# Designing a minibinder against a HEPN domain-containing protein

The starting design is a 79-residue helical minibinder that rests its first two helices against a mostly helical patch of its target, a HEPN domain-containing protein from Erysipelotrichaceae. Every structure and binding outcome here comes from computation, not experiment.

Target sequence: MPIQLNTKEFYWIKKALDAARDSISRGWYQSALLELRKPAKRLAEQPLPNRLQALVLLTQAQAYRGLNSTTKELKSLKAAQEIFTGIEDSDSNESIACSDRIREIETILTK

Starting design: SERRRAFRKLWKFLFRVAIEALEGDDDEALSTLLDEYLASAAPLGRSAFVRFIIRGVKRDEDVSPDERRRFLAIARRKR

The two are predicted to dock like this:
């Protein structure tokens, strides 16, 4: 029973992602997380995770970083990293940046 | 005036996003959201902006009575 995104769903989620990125650029981090609440929920319902889901998770991580919520940032980054690995997209700039940030956070946590 | 028109646009955006926090039963997120907007509300000052938010919440017909009560409780703490 596949519930993969259709074209209309793809566009409204992409629009929400763009709006959340704009909110982050303004320092409205909690606003960005709230804008992504329903998109993230819908994406998680997909039988197969996709690149759009990973990008939403990265944007959530950026918002959590802005809120200094390091545990939630790390959780979002690790979820995105799993998706990049699972869709065999470890070479993209987004995947590399994700892995680099995870290492950075884990270094800080081990002092 | 252009100031009032710009402020109404900000309120509509703020309120739409606040509804997401209310639907998710996340009062902490709503409190943080209001803090973000209050920090950005330089033209009116904090007190006036909080009063504007409270007035807008009371007038909105689409929120449930429970959502209205929760929103007002949080907004009043920001005075």

On the binder's first helix, Leu10 and Phe13 lie against the target's loop residue Trp28, Val17 and Ala21 meet its Leu34, and Glu20 and Glu23 pair with its Arg37 and Lys38. The second helix covers the target from Trp28 to Ser31, along with Leu34.

Each trial mutates the binder and compares it with the reference, the best design so far.

## Trial 1

What follows from changing glutamate 20 to tryptophan and glutamate 23 to aspartate? Both glutamates form salt bridges with the target's Arg37 and Lys38. Glu20 also packs against Leu34 and hydrogen-bonds to the Arg37 backbone.

Predicted binding is far weaker, and no reliable complex emerges. The bulky indole may crowd the site, or the shorter aspartate may fall short of its partners.

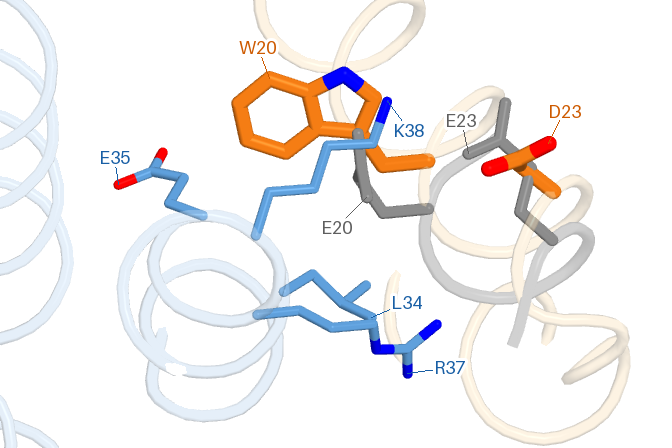
Glutamate 20 to tryptophan and glutamate 23 to aspartate near target Leu34, Arg37 and Lys38, with old side chains gray, new ones orange and target residues blue. Dashes in these pictures mark polar contacts in a single prediction; the text counts only contacts that most of the models share.

## Trial 2

Ala29, on the second helix, touches the target's Gln30. How does alanine 29 to leucine fare?

Predicted binding weakens sharply, leaving the binder's placement uncertain. There is probably little room here beyond a methyl group.

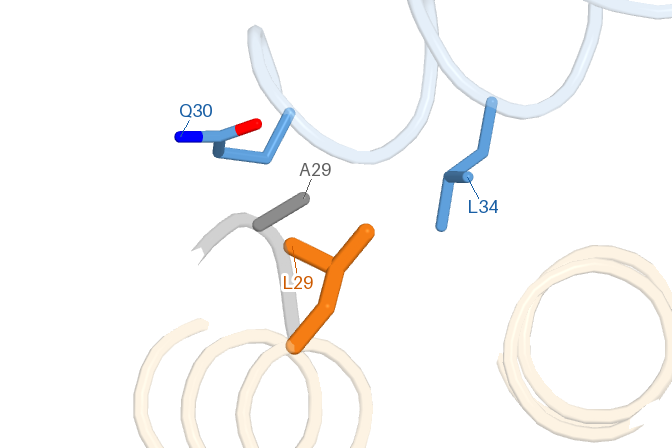
Alanine 29 to leucine, with target Gln30 and Leu34.

## Trial 3

What about glutamate 20 to serine with glutamate 36 to serine? Glu20 pairs with the target's Arg37 and Lys38. Glu36 lies along target Trp28, Tyr29 and Gln30 and hydrogen-bonds to the backbone of Tyr29, Gln30 and Ser31.

The pair gives much weaker predicted binding and no dependable pose. Serine is probably too short to replace the Glu36 bonds, though either mutation could contribute.

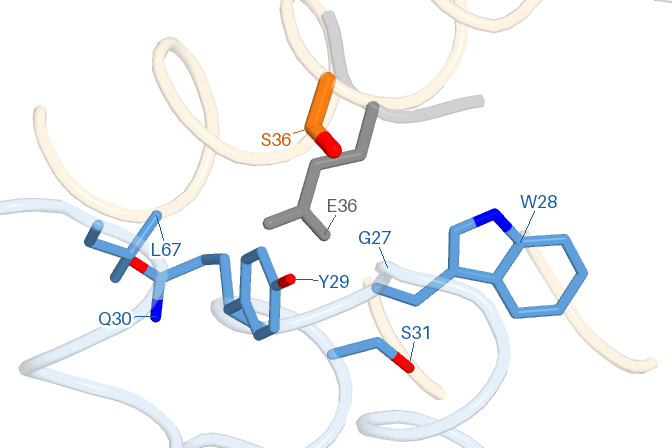
Glutamate 36 to serine, overlaid on the reference beside target Gly27 to Ser31.

## Trial 4

Ser40, on the second helix, packs against the target's Trp28 and hydrogen-bonds to it. What does serine 40 to aspartate do?

Predicted binding is far weaker, with no convincing arrangement of the chains. A charged carboxylate may be costly to bury against the indole.

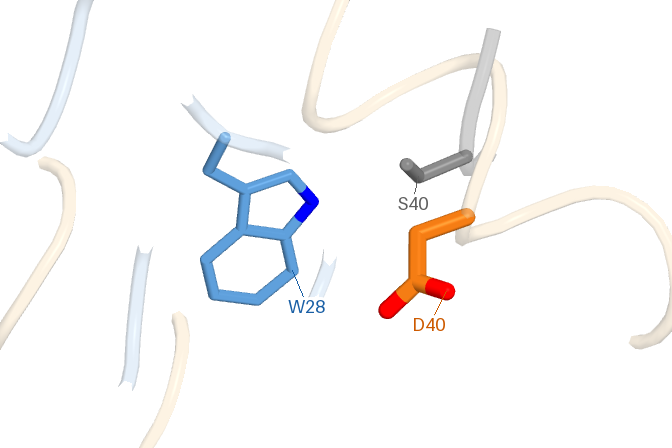
Serine 40 to aspartate, with target Trp28.

## Trial 5

Ala29 touches the target's Gln30, and Glu36 binds the neighboring backbone. What is the effect of alanine 29 to isoleucine plus glutamate 36 to threonine?

Predicted binding falls steeply, and the pose is unresolved. Crowding at 29 and lost reach at 36 are both plausible, and these β-branched residues also suit helices less well.

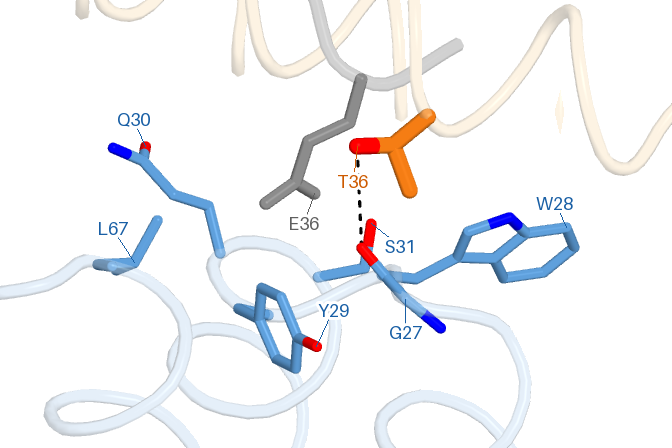
Glutamate 36 to threonine, with target Gly27 to Ser31.

## Trial 6

How does the design respond to leucine 10 to alanine and threonine 32 to serine? Leu10 rests on the target's Trp28, and Thr32 on its Gln30.

The result is much weaker predicted binding, without a trustworthy pose. Both mutations remove carbon, so lost packing is a likely cause, at one site or both.

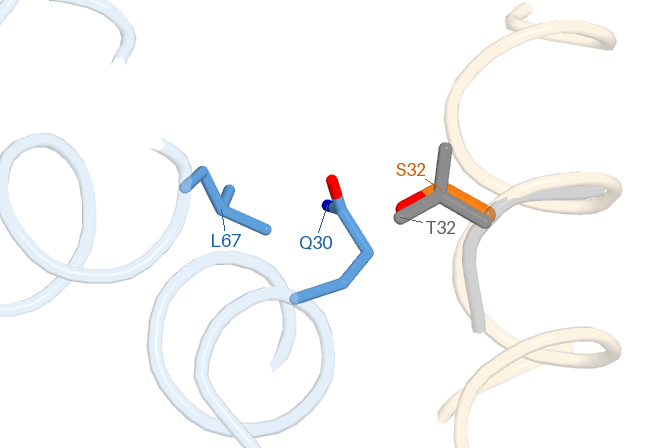
Threonine 32 to serine, with target Gln30 and Leu67.

## Trial 7

What happens with glutamate 36 to tyrosine alone? Glu36 hydrogen-bonds to the target backbone from Tyr29 to Ser31.

Predicted binding is far weaker, and the binder finds no clear seat. Backbone NH groups at the start of a helix often welcome a carboxylate, which a bulky phenol probably cannot imitate.

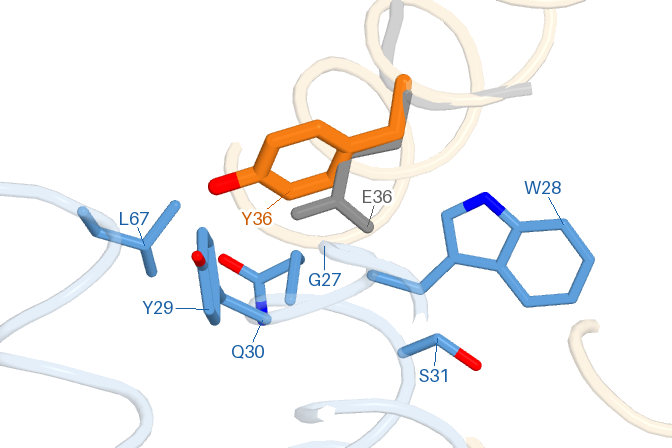
Glutamate 36 to tyrosine, overlaid on the reference beside target Gly27 to Ser31.

## Trial 8

Phe13 packs against the target's Trp28 and Glu35, and Val17 against its Ser31, Leu34 and Glu35. What comes of phenylalanine 13 to glutamine with valine 17 to histidine?

Predicted binding is stronger, and this design becomes the reference. His17 keeps valine's packing partners and adds hydrogen bonds to Ser31 and Glu35, while Gln13 only grazes Trp28. The binder's Arg16 also gains a salt bridge with Glu35. Polar partners seem to suit this acidic spot, although neither mutation can be credited alone.

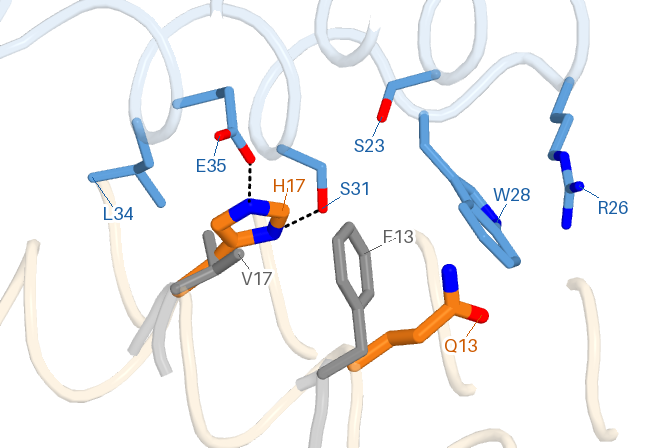
Valine 17 to histidine and phenylalanine 13 to glutamine, with target Trp28, Ser31, Leu34 and Glu35.

## Trial 9

Glu20 sits against the target's Leu34, Arg37 and Lys38, while Tyr37, on the binder's second helix, packs on Trp28 and hydrogen-bonds to Ser31. How do glutamate 20 to glutamine and tyrosine 37 to asparagine perform?

They leave predicted binding much weaker and the complex ill-defined. Losing the ring beside Trp28 may matter, but its effect cannot be separated from the change at 20.

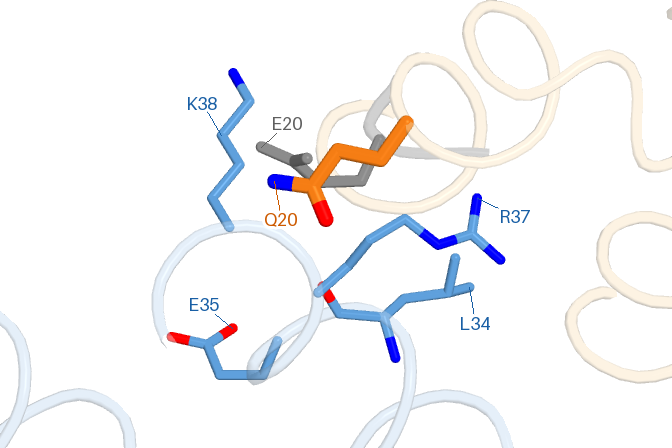
Glutamate 20 to glutamine, with target Leu34, Arg37 and Lys38.

## Trial 10

With Gln13 and His17 in place, Ser40 still hydrogen-bonds to the target's Trp28. What does serine 40 to aspartate do in this setting?

Predicted binding is again far weaker, with no credible pose. The new first helix apparently does not offset the cost of aspartate here.

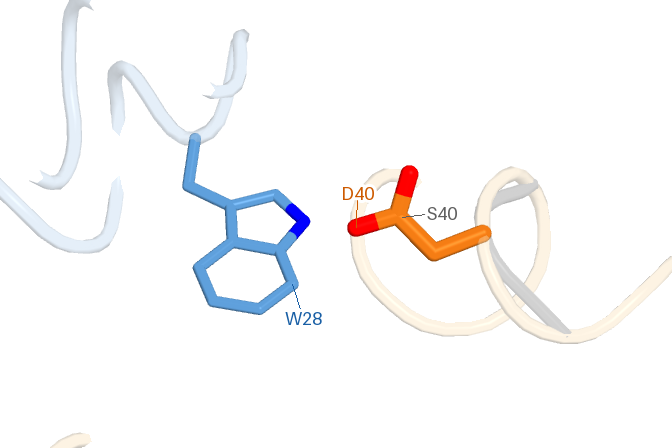
Serine 40 to aspartate, overlaid on the reference beside target Trp28.

## Trial 11

Leu10 contacts the target's Trp28, and Glu23 pairs with its Arg37 and Lys38. Where do leucine 10 to proline and glutamate 23 to phenylalanine lead?

Predicted binding weakens greatly, and the docking is uncertain. Proline may distort the first helix, and phenylalanine cannot form salt bridges. Either could explain the loss.

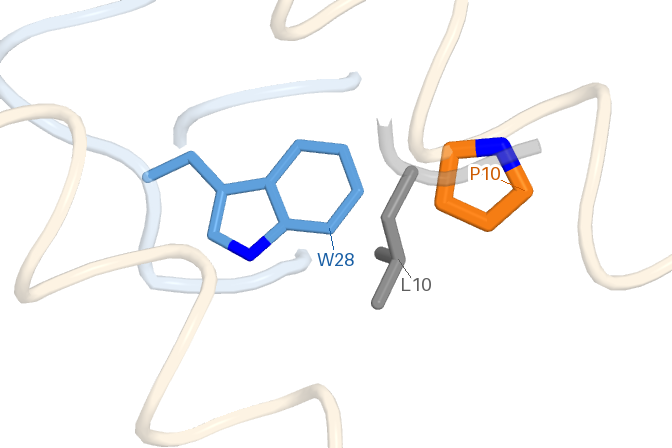
Leucine 10 to proline, with target Trp28.

## Trial 12

The binder's Tyr37 packs against the target's Trp28 and hydrogen-bonds to Ser31. What does tyrosine 37 to phenylalanine change?

Predicted binding grows stronger, so Phe37 joins the reference. The ring still meets Trp28, but the bond to Ser31 is gone. Since the binder's His17 also bonds to Ser31, the hydroxyl may have been redundant and costly to bury.

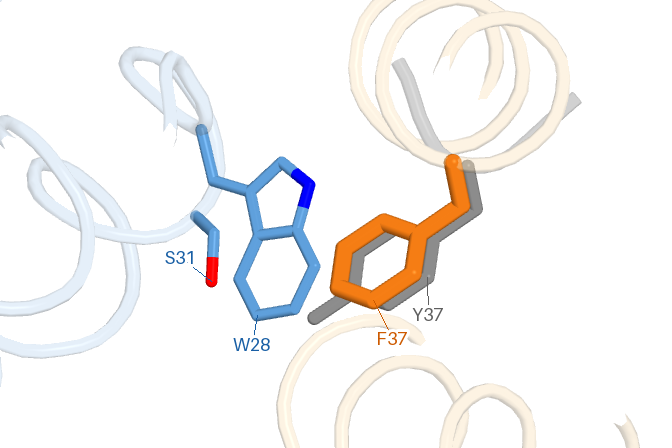
Tyrosine 37 to phenylalanine, with target Trp28 and Ser31.

## Trial 13

Ser40 keeps its hydrogen bond to the target's Trp28, now alongside the binder's Phe37. How does serine 40 to aspartate fare here?

Much weaker predicted binding results, and no pose is well supported. The indole's surroundings still seem to favor the small, neutral hydroxyl.

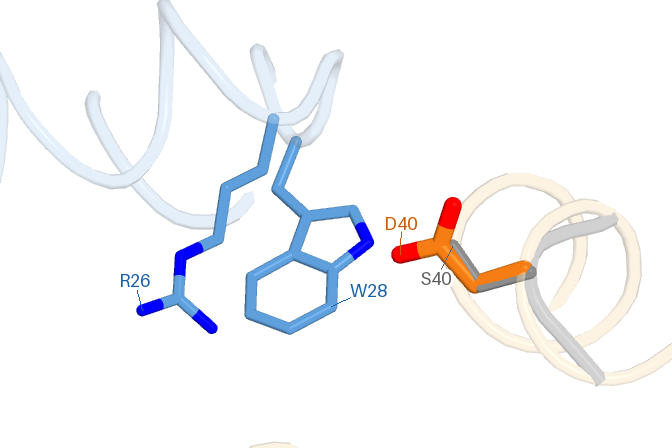
Serine 40 to aspartate, overlaid on the reference beside target Arg26 and Trp28.

## Trial 14

What about leucine 33 to phenylalanine with serine 40 to tryptophan? Leu33 packs against the target's Ser31 and Leu34, and Ser40 bonds to its Trp28.

Predicted binding is far weaker, with the binder's position undetermined. One or both rings may be too large for the closely fitted second helix.

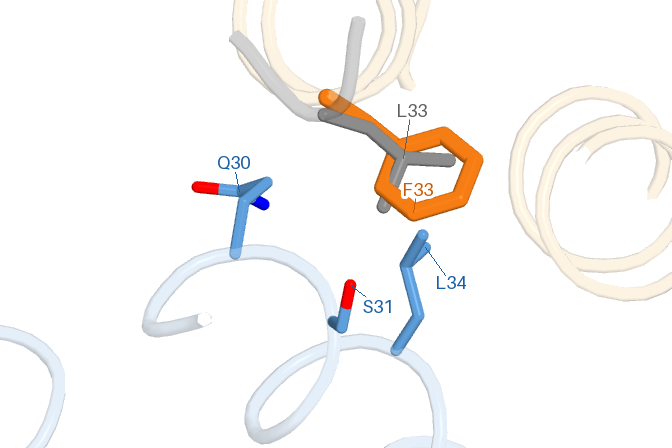
Leucine 33 to phenylalanine, with target Gln30, Ser31 and Leu34.

## Trial 15

In the reference, Glu20 packs against the target's Leu34, Arg37 and Lys38 and forms a salt bridge with Lys38. Arg59, on the third helix, has no lasting target contact. What follows from glutamate 20 to valine and arginine 59 to alanine?

Predicted binding is stronger, and both mutations enter the reference. Val20 packs against Leu34 and Arg37 without the salt bridge, while Ala59 makes no steady contact. A compact nonpolar group may suit Leu34, though an indirect effect from position 59 remains possible. The charge at 20 is evidently dispensable in this setting.

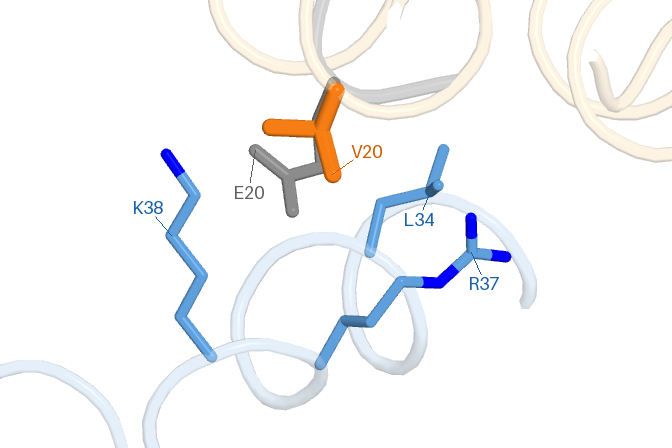
Glutamate 20 to valine, with target Leu34, Arg37 and Lys38.

## Trial 16

Glu36 still bonds to the target backbone from Tyr29 to Ser31. What does glutamate 36 to valine do?

Predicted binding becomes far weaker, and no firm pose remains. Valine's side chain cannot accept hydrogen bonds. Like the serine, threonine and tyrosine variants, it points to a need for glutamate's reach and carboxylate.

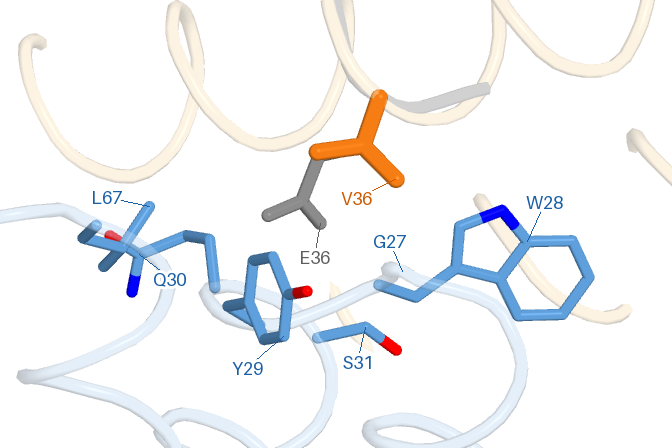
Glutamate 36 to valine, overlaid on the reference beside target Gly27 to Ser31.

## Trial 17

Ser40 bonds to the target's Trp28, whereas Ala75, on the fourth helix, makes no regular target contact. What is the effect of serine 40 to aspartate with alanine 75 to valine?

Predicted binding is weaker, so the reference stands. Asp40 packs against Trp28 but loses the hydrogen bond, a likely cause of the decline, and Val75 gains no steady contact. The contacts do not explain why the loss is milder than in the other Asp40 trials.

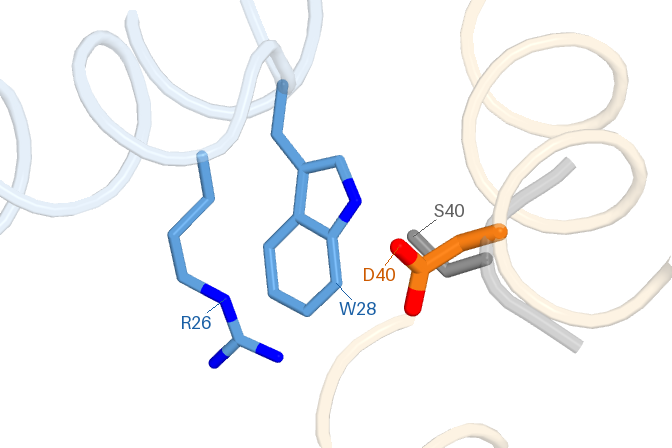
Serine 40 to aspartate, with target Arg26 and Trp28.

## The final design

The best design comes from trial 15 and carries Gln13, His17, Val20, Phe37 and Ala59. Its predicted binding is far stronger than the starting design's, and its interface is modelled with confidence.

Final design: SERRRAFRKLWKQLFRHAIVALEGDDDEALSTLLDEFLASAAPLGRSAFVRFIIRGVKADEDVSPDERRRFLAIARRKR

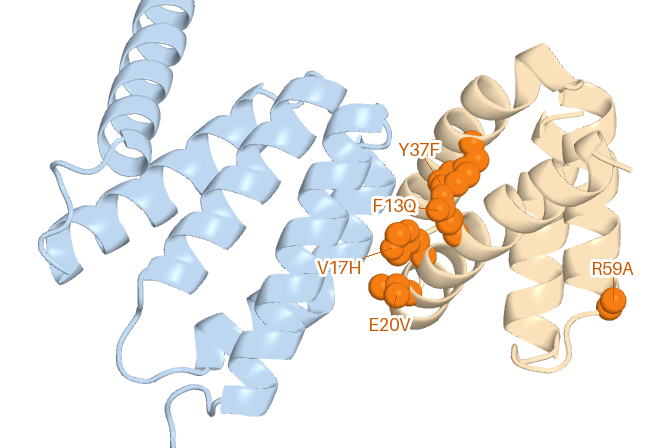
The final complex, with the target pale blue, the binder pale orange and side chains that differ from the start as orange spheres.

## What this target wants

The predictions favor glutamate at binder position 36, reaching the target backbone from Tyr29 to Ser31. Around the target's Trp28, they favor a small neutral hydrogen-bonding partner at 40 and a plain aromatic ring at 37, with Leu10 and Gln13 adding packing.

The target's Ser31 and Glu35 appear to suit the binder's His17, with Arg16 supplying a salt bridge to Glu35. The target's Leu34 is covered by modest nonpolar side chains: Val20, Ala21 and Leu33. The binder's Glu23 and Asp26 pair with target Lys38 and Arg37, respectively, while Ala29 and Thr32 fit against target Gln30.

Single mutations argue against replacing Glu36, enlarging Ala29 or placing aspartate at 40. Paired mutations suggest, less firmly, avoiding large rings at 20, 33 and 40, shortening or losing the acid at 23, and trimming Leu10 or replacing it with proline.